# Shaping a helical minibinder against an Asticcacaulis protein domain

The target is an IgGFc-binding protein N-terminal domain-containing protein from Asticcacaulis sp. AC466, and the sequence used may cover just one domain of it.

Target sequence: MLSTDDKAHTYIGIPVSRSPYVLEDGAILIFPGETLAFKFNIDNGTLGKPEFIMAFAPQMPARVDINGKLSDNPLDANLPPLPTKDGNVDMSALPANSIILSYGEASEHKTGMMLSSDSTLTRAIKFEDTMYVVHPGKSGYTEFHTSTCPVRAGRGVFETWPHPIGPMILTNLRFVPDKETVCK

The binding site is built mainly from strands and their neighboring loops. Against it lay a three-helix minibinder of 67 residues.

Starting binder: EELTKEEVNRVVDLLQYLADNGYGDESFIKALKEIEFSKNSKKTKRRQLKKLERIIFAYLYEKKKKK

Structure prediction before any mutation:
Amino acid sequence: MLSTDDKAHTYIGIPVSRSPYVLEDGAILIFPGETLAFKFNIDNGTLGKPEFIMAFAPQMPARVDINGKLSDNPLDANLPPLPTKDGNVDMSALPANSIILSYGEASEHKTGMMLSSDSTLTRAIKFEDTMYVVHPGKSGYTEFHTSTCPVRAGRGVFETWPHPIGPMILTNLRFVPDKETVCK
Amino acid sequence: EELTKEEVNRVVDLLQYLADNGYGDESFIKALKEIEFSKNSKKTKRRQLKKLERIIFAYLYEKKKKK
């Protein structure tokens, strides 16, 4: 049985991060259809690098076809469901000192993406986002860079973009003042 | 079980994108072919493709960061 886990990292002979979810310098790589949890250590009041701890069952589809059906392409894990209470994410059941990121298509018949962020950290955070925008009928990507809105301590936030987007790379995850309001 | 042309072409398009940006590498093409033509199930091949895709994006990020 051929396994590609070690092969993909060593076969190409190219130094990349050993975790496909957390890249060099703590960048997070997330694909549409993923719901991922990352834990942090806090070093002298500074947010440390994220550590990937688990995936949950997808909260959003990777792609929605024209008939509104989910285009599931699971990597075939029986992933645990994201905890919910009364139709909302159950923050009390999430891992401590973590951020849970859910990313996927937001609209059945329009190209739109949503990133949902739920934080169990005790201080507000921000991060930067590199989005690999897909253009219908063309190959390749356009990179678009932005800064996200603050994710409040113990809270969730979501953002949407009206473009078809492949993966995102999230960088510069950091504490910000709890009253920070700048999204850019 | 075989991957669809769409599944393979998504990675081919990604490799073309990488090459267009000056970061192409024959090792990625070899890895894709090994996955595509292996004896593994379609389910396993899809998992391997996703992991390869993640490695390619990680590589691109790290190359651009080094400028």

Every structure here was predicted, and every verdict on binding was computed from those models rather than measured.

Helix 3 made most of the starting contacts. Its F57 sat among target L29, F31, Y132, Y141 and P167, and its Y61 lay against target L23, A27, I169 and T171. Binder R54, K64 and K65 formed salt bridges with target E34, E143 and D25, respectively. From helix 1, D13 and Y17 reached the target's S139–Y141 loop. Each trial added mutations to the incumbent, the best design up to that point.

## Helix 3 and its flanks

Trial 1 introduced L14A, D20E and E62R, and ranked higher than the start. Binder E62 had touched target V16 and hydrogen bonded to the backbone of S17, but it sat near the like charge of E24. Arginine kept only the E24 contact, now without repulsion. Binder A14 grazed target Y141 as leucine had, and E20 made no lasting contact. The pose also shifted, with binder R46 gaining a salt bridge to target D72 and binder K50 leaving F31, so charge relief was only one possible cause. All three mutations were carried forward.

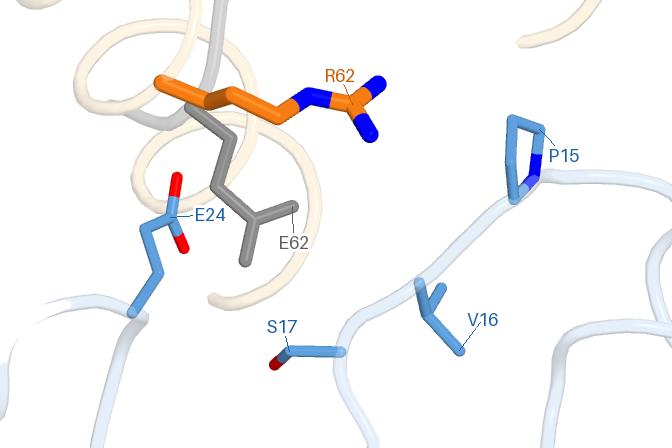
Binder E62R beside target P15, V16, S17 and E24, with the old side chain gray, the new one orange and target residues blue. Each close-up shows one of several predicted models, with close polar atoms joined by dashes; the discussion ignores those that don't recur across predictions.

In trial 2, D13I, A58Y and K64H were computed to be unfavorable. Binder I13 settled against target G140 and Y141, and Y58 reached target I14 and L23, both making more contact than their predecessors. However, the shorter, mostly neutral H64 lost the salt bridge to target E143, and binder Y61 moved from target T171 toward D25. Those losses may have outweighed the added packing.

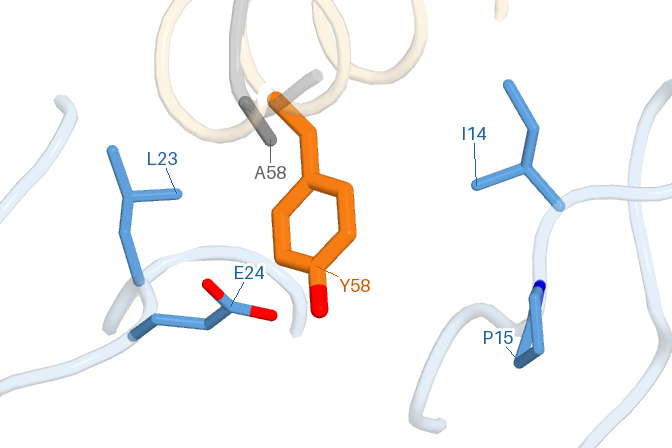
Binder A58Y with target I14, P15, L23 and E24.

Trial 3 combined R46M, A58S and Y61R, which were predicted to be severely damaging. The variant could not be placed reliably, so only the old contacts offered clues. Methionine could not replace the salt bridge from binder R46 to target D72, and Y61R put a charge where a ring had covered the largely nonpolar L23, A27 and I169. Binder A58 had only skimmed target L23. The incumbent stayed.

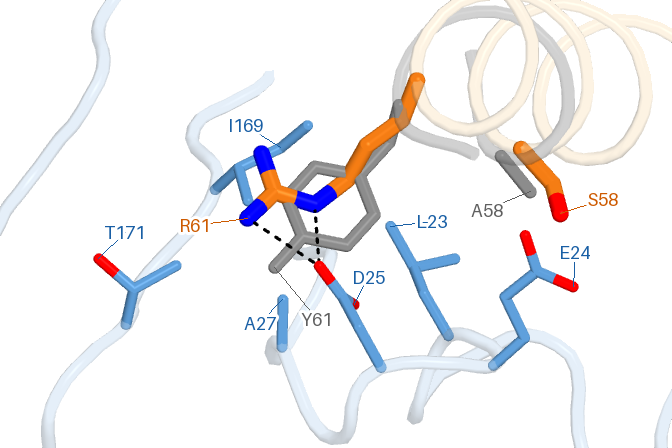
Binder Y61R and A58S with target L23, E24, D25, A27, I169 and T171.

F28S, F57M and R62K, in trial 4, were predicted to be tolerated, with no real change in rank. Binder M57 reached the same target residues as phenylalanine, suggesting that a long, flexible hydrophobe could fill this pocket. K62 stayed against target E24, while S28 gave up target I14 and only brushed I12. Helix 1 gained contacts with the target's S139–Y141 loop, which may have offset any cost. The mutations were not kept.

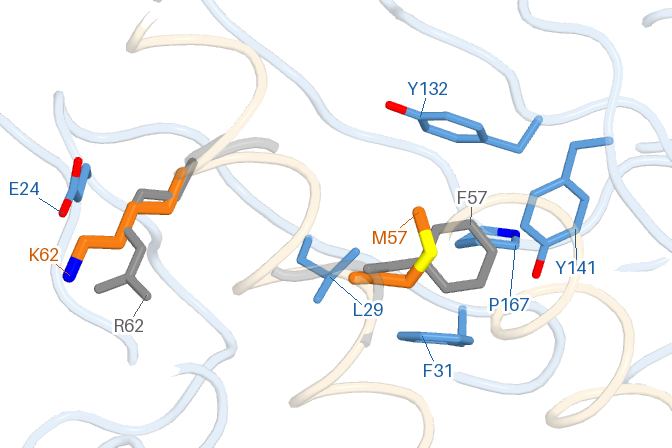
Binder F57M and R62K with target E24, L29, F31, Y132, Y141 and P167.

Trial 5 made A14K, A31R and R62S, and ranked lower. Each new residue found a polar partner: binder K14 hydrogen bonded to target Y141, R31 formed a salt bridge with target D5, and S62 hydrogen bonded to target E24. Meanwhile binder R46 lost its bridge to target D72, and F57 lost touch with target F31. The new bonds apparently did not pay for that disturbance.

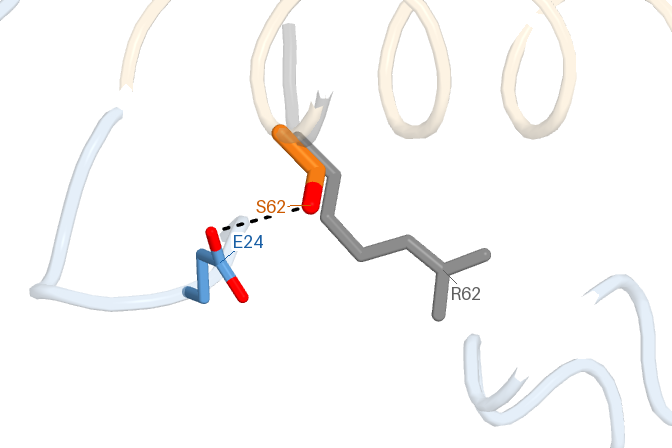
Binder R62S with target E24.

## Helix 1 and the aromatic pocket

Trial 6 brought E7D and Y23L, and ranked level with the incumbent. Shortening binder E7 withdrew an acid from the vicinity of target D72, while binder position 23 stayed off the interface. New contacts from binder K50 to target L75 and from binder L60 to target Y132 brought no evident benefit, and neither mutation was retained.

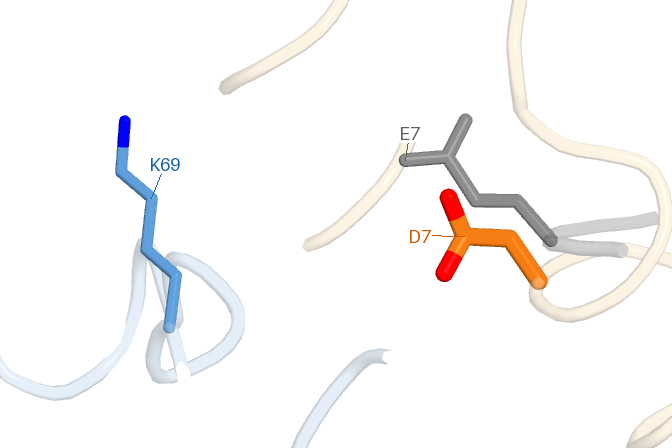
Binder E7D with target K69.

Y17L and K65P, in trial 7, were expected to hurt badly. Binder Y17 had lain against target Y132 and Y141 and hydrogen bonded to E143, whereas leucine reached only Y132. Proline removed the salt bridge to target D25 and may have distorted the end of helix 3. The binder shifted, and despite some new contacts it lost the R46 bridge, the bond from R54 to the target L29 backbone and the contact of F57 with target F31. Either mutation could have started this.

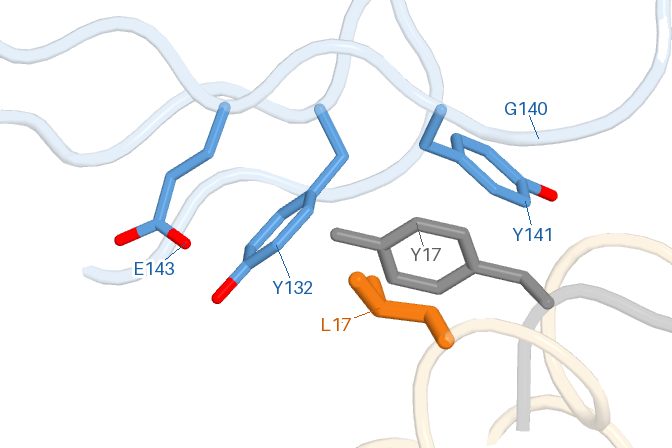
Binder Y17L with target Y132, G140, Y141 and E143.

Trial 8, with A14G, R46Y and R54M, ranked far lower, and no trustworthy complex emerged. Binder R54 had bonded to the backbones of target P20 and L29, paired with E34 and rested against Y21, L29 and F31. Methionine could mimic its nonpolar stem but none of its polar bonds. That made it a strong suspect, although R46Y also removed the charge facing target D72, and glycine may have weakened helix 1.

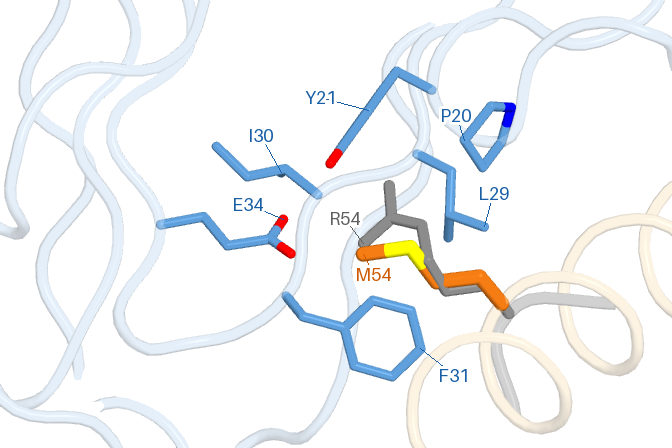
Binder R54M, laid onto the incumbent's pose, with target P20, Y21, L29, I30, F31 and E34.

In trial 9, L15I and Y17F were computed to be favorable, and both entered the incumbent. Binder F17 kept a ring against target Y132 and Y141 while giving up the hydrogen bond to E143, so that bond appeared dispensable. Position 15 made no persistent target contact with either residue. The contacts did not explain the gain.

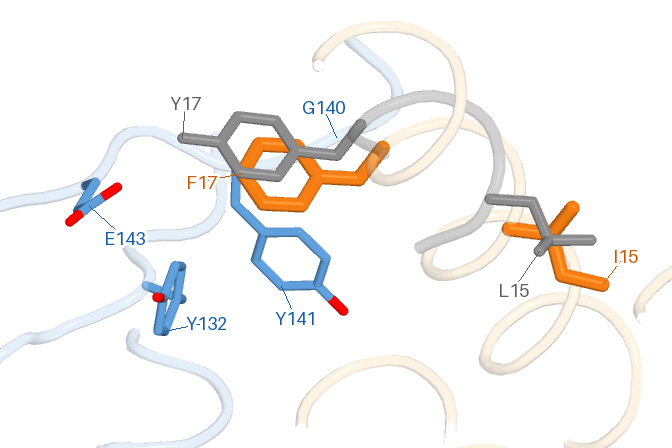
Binder Y17F and L15I with target Y132, G140, Y141 and E143.

Trial 10 tested E6K, L52R and F57L, a set predicted to be highly damaging. No dependable binding mode was found. Leucine has less reach than phenylalanine or methionine and may have underfilled the pocket of target L29, Y132, Y141 and P167. L52R also placed a charge at a nonpolar position that had just grazed target I12, while binder E6 had been clear of the target. The incumbent was unchanged.

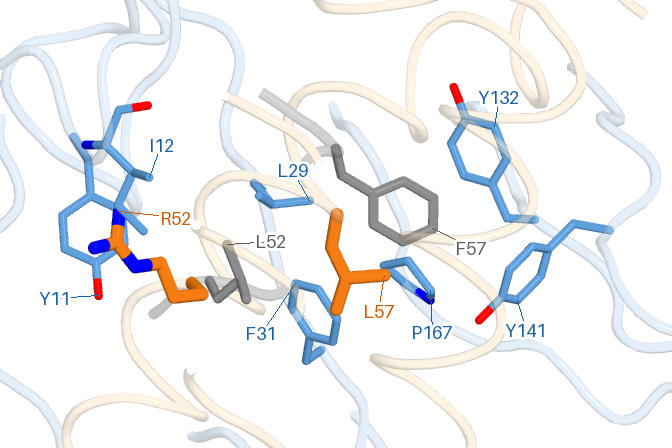
Binder F57L and L52R, laid onto the incumbent's pose, with target Y11, I12, L29, F31, Y132, Y141 and P167.

With N9A, F17Y and K67Q, trial 11 ranked about the same and was set aside. Binder Y17 recovered its hydrogen bond to target E143 and kept the ring contacts, while binder positions 9 and 67 remained off the target. Together with trial 9, this suggested that the ring mattered more than its hydroxyl.

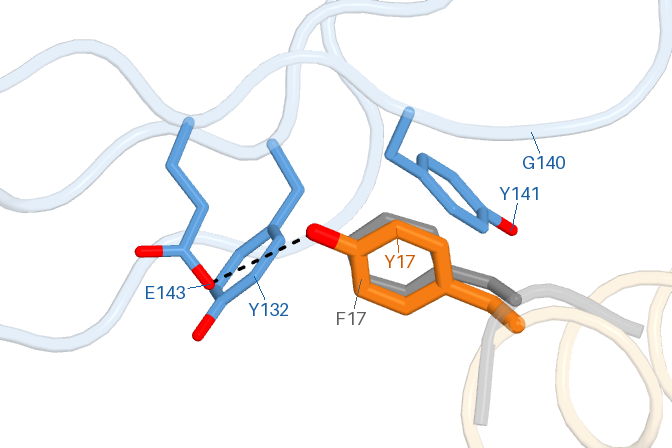
Binder F17Y with target Y132, G140, Y141 and E143.

## The rim around target E24 and P74

Trial 12 carried E7D, R46K and R62E, which were predicted to be tolerated but brought no gain. In the incumbent's model, binder R62 now formed a salt bridge with target E24 and bonded to the P15 backbone. Glutamate instead bonded to the backbones of S17 and E24, perhaps compensating for the renewed repulsion. Binder R46, only loosely near target D72 and P74 in this model, lost contact as lysine, and D7 made none. The trial was not kept, but it argued against charge at position 62 as the sole explanation of trial 1.

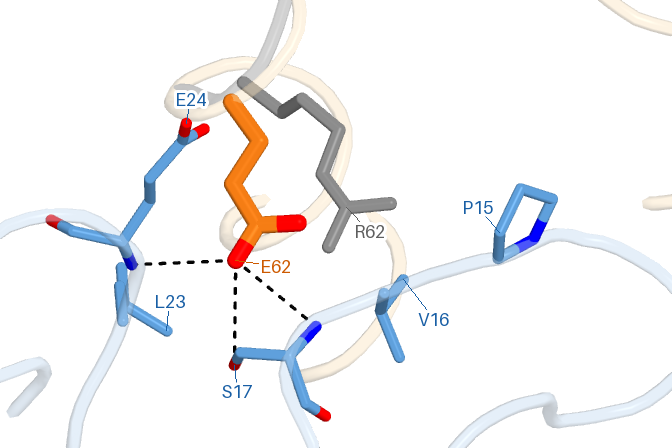
Binder R62E with target P15, V16, S17, L23 and E24.

A14I, Y59W and R62K, in trial 13, were expected to hurt. Binder K62 still touched target E24 but lacked arginine's salt bridge and backbone bond. W59 met target I14 just as tyrosine had, and the binder's own I14 merely skimmed target I66 and Y141. Since lysine had been tolerated in trial 4, the added bulk may have contributed, but the cause was not isolated.

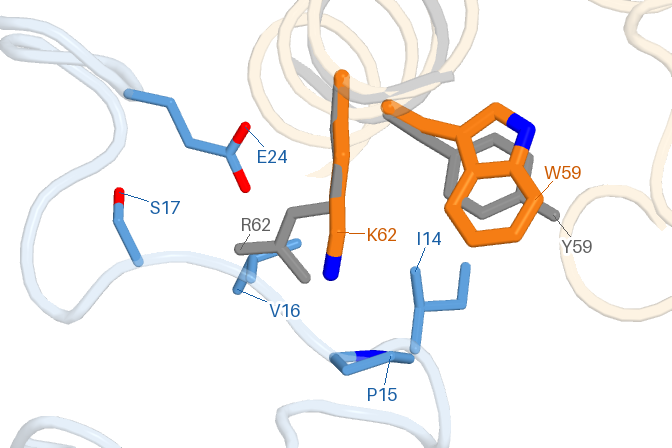
Binder R62K and Y59W with target I14, P15, V16, S17 and E24.

Trial 14 paired R47Y with K51L and ranked neither higher nor lower. Binder Y47 found target L75, where arginine had held no stable contact. L51 gave up lysine's contacts with target L2 and Y11 and only brushed P20. The pose shifted in what looked like an even trade, and the incumbent stood.

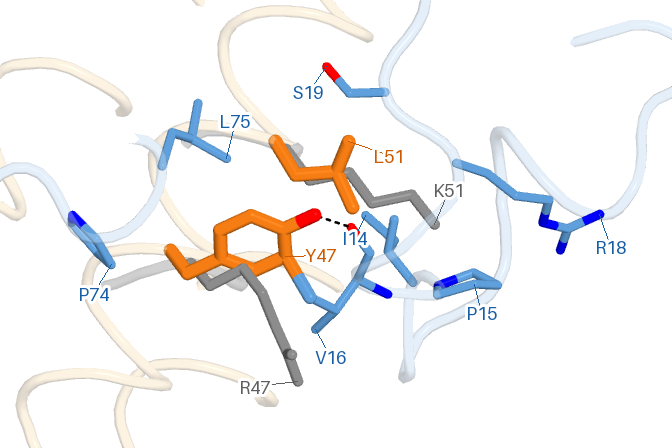
Binder K51L and R47Y with target I14, P15, V16, R18, S19, P74 and L75.

## The S139–Y141 loop and its neighbors

In trial 15, R10N, D13N and Q48E were predicted to be advantageous. Binder D13 had only grazed target S139 and Y141, but asparagine nestled against that loop and hydrogen bonded to the G140 backbone. Its amide can donate a hydrogen bond, unlike aspartate or the isoleucine of trial 2, making it the likeliest contributor. Binder N10 and E48 gained light contacts with target Y141 and T4, respectively, while K51 left target Y11. All three mutations were adopted.

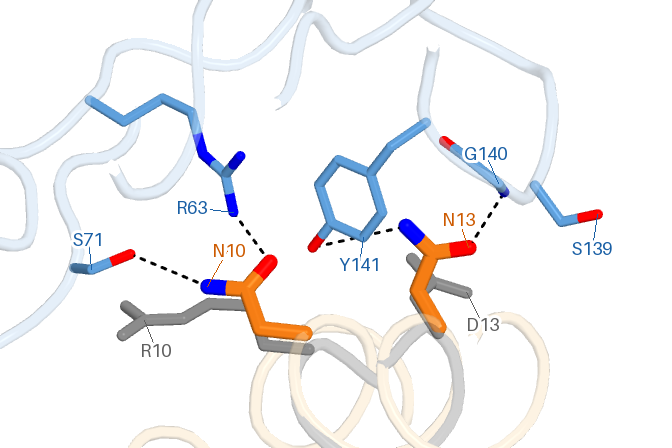
Binder R10N and D13N with target R63, S71, S139, G140 and Y141.

Trial 16 made F28Y, F57L and L60W, and was computed to be strongly unfavorable. Binder L57 kept target L29, Y132 and P167 but lost F31 and Y141. W60, replacing a marginal contact, pressed against target Y132 and hydrogen bonded to it, and Y28 reached target L2. The pose shifted, drawing binder Q16 toward target S139 and G140 but costing the R46 salt bridge and K65's packing against target D25. An underfilled pocket would fit both this result and trial 10, though F57L was never tested alone.

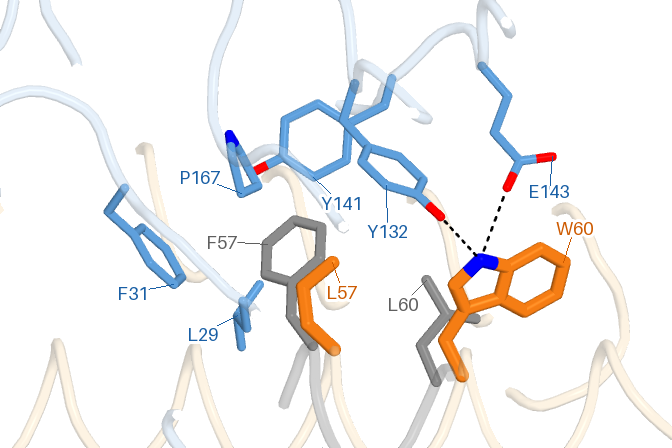
Binder F57L and L60W with target L29, F31, Y132, Y141, E143 and P167.

## What the target wants

The best design came from trial 15 and carried R10N, D13N, L14A, L15I, Y17F, D20E, Q48E and E62R. It ranked far higher than the start, with a confidently predicted interface.

Final binder: EELTKEEVNNVVNAIQFLAENGYGDESFIKALKEIEFSKNSKKTKRRELKKLERIIFAYLYRKKKKK

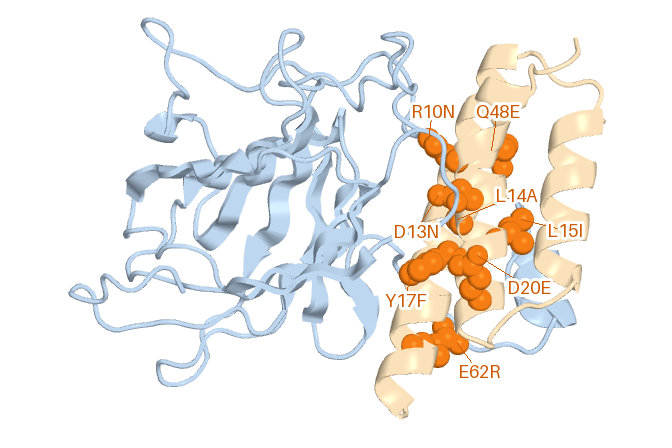
The final complex, with the target pale blue, the binder pale orange and side chains that differ from the start shown as orange spheres.

The predictions favored an interface carried by helix 3, although mutations always came in groups, so each preference is an inference. Binder position 57 suited phenylalanine, or methionine, in the pocket of target L29, F31, Y132, Y141 and P167. Position 61 suited tyrosine over target L23, A27 and I169, and position 54 suited arginine, able to engage both target E34 and the nearby backbone.

On helix 1, the models favored an aromatic ring at 17 against target Y132 and Y141, and asparagine at 13 beside the G140 backbone. Around the rim, the best design placed basic residues at binder 46, 62, 64 and 65, facing target D72, E24, E143 and D25, though 62 also tolerated glutamate and 46 tolerated lysine.

The predictions argued against leucine at 57 or 17, arginine at 61 or 52, methionine at 54 and proline at 65, all of which appeared only in strongly disfavored variants. Extra bulk or new polar bonds at the edges gave no predicted benefit when established contacts were lost in exchange.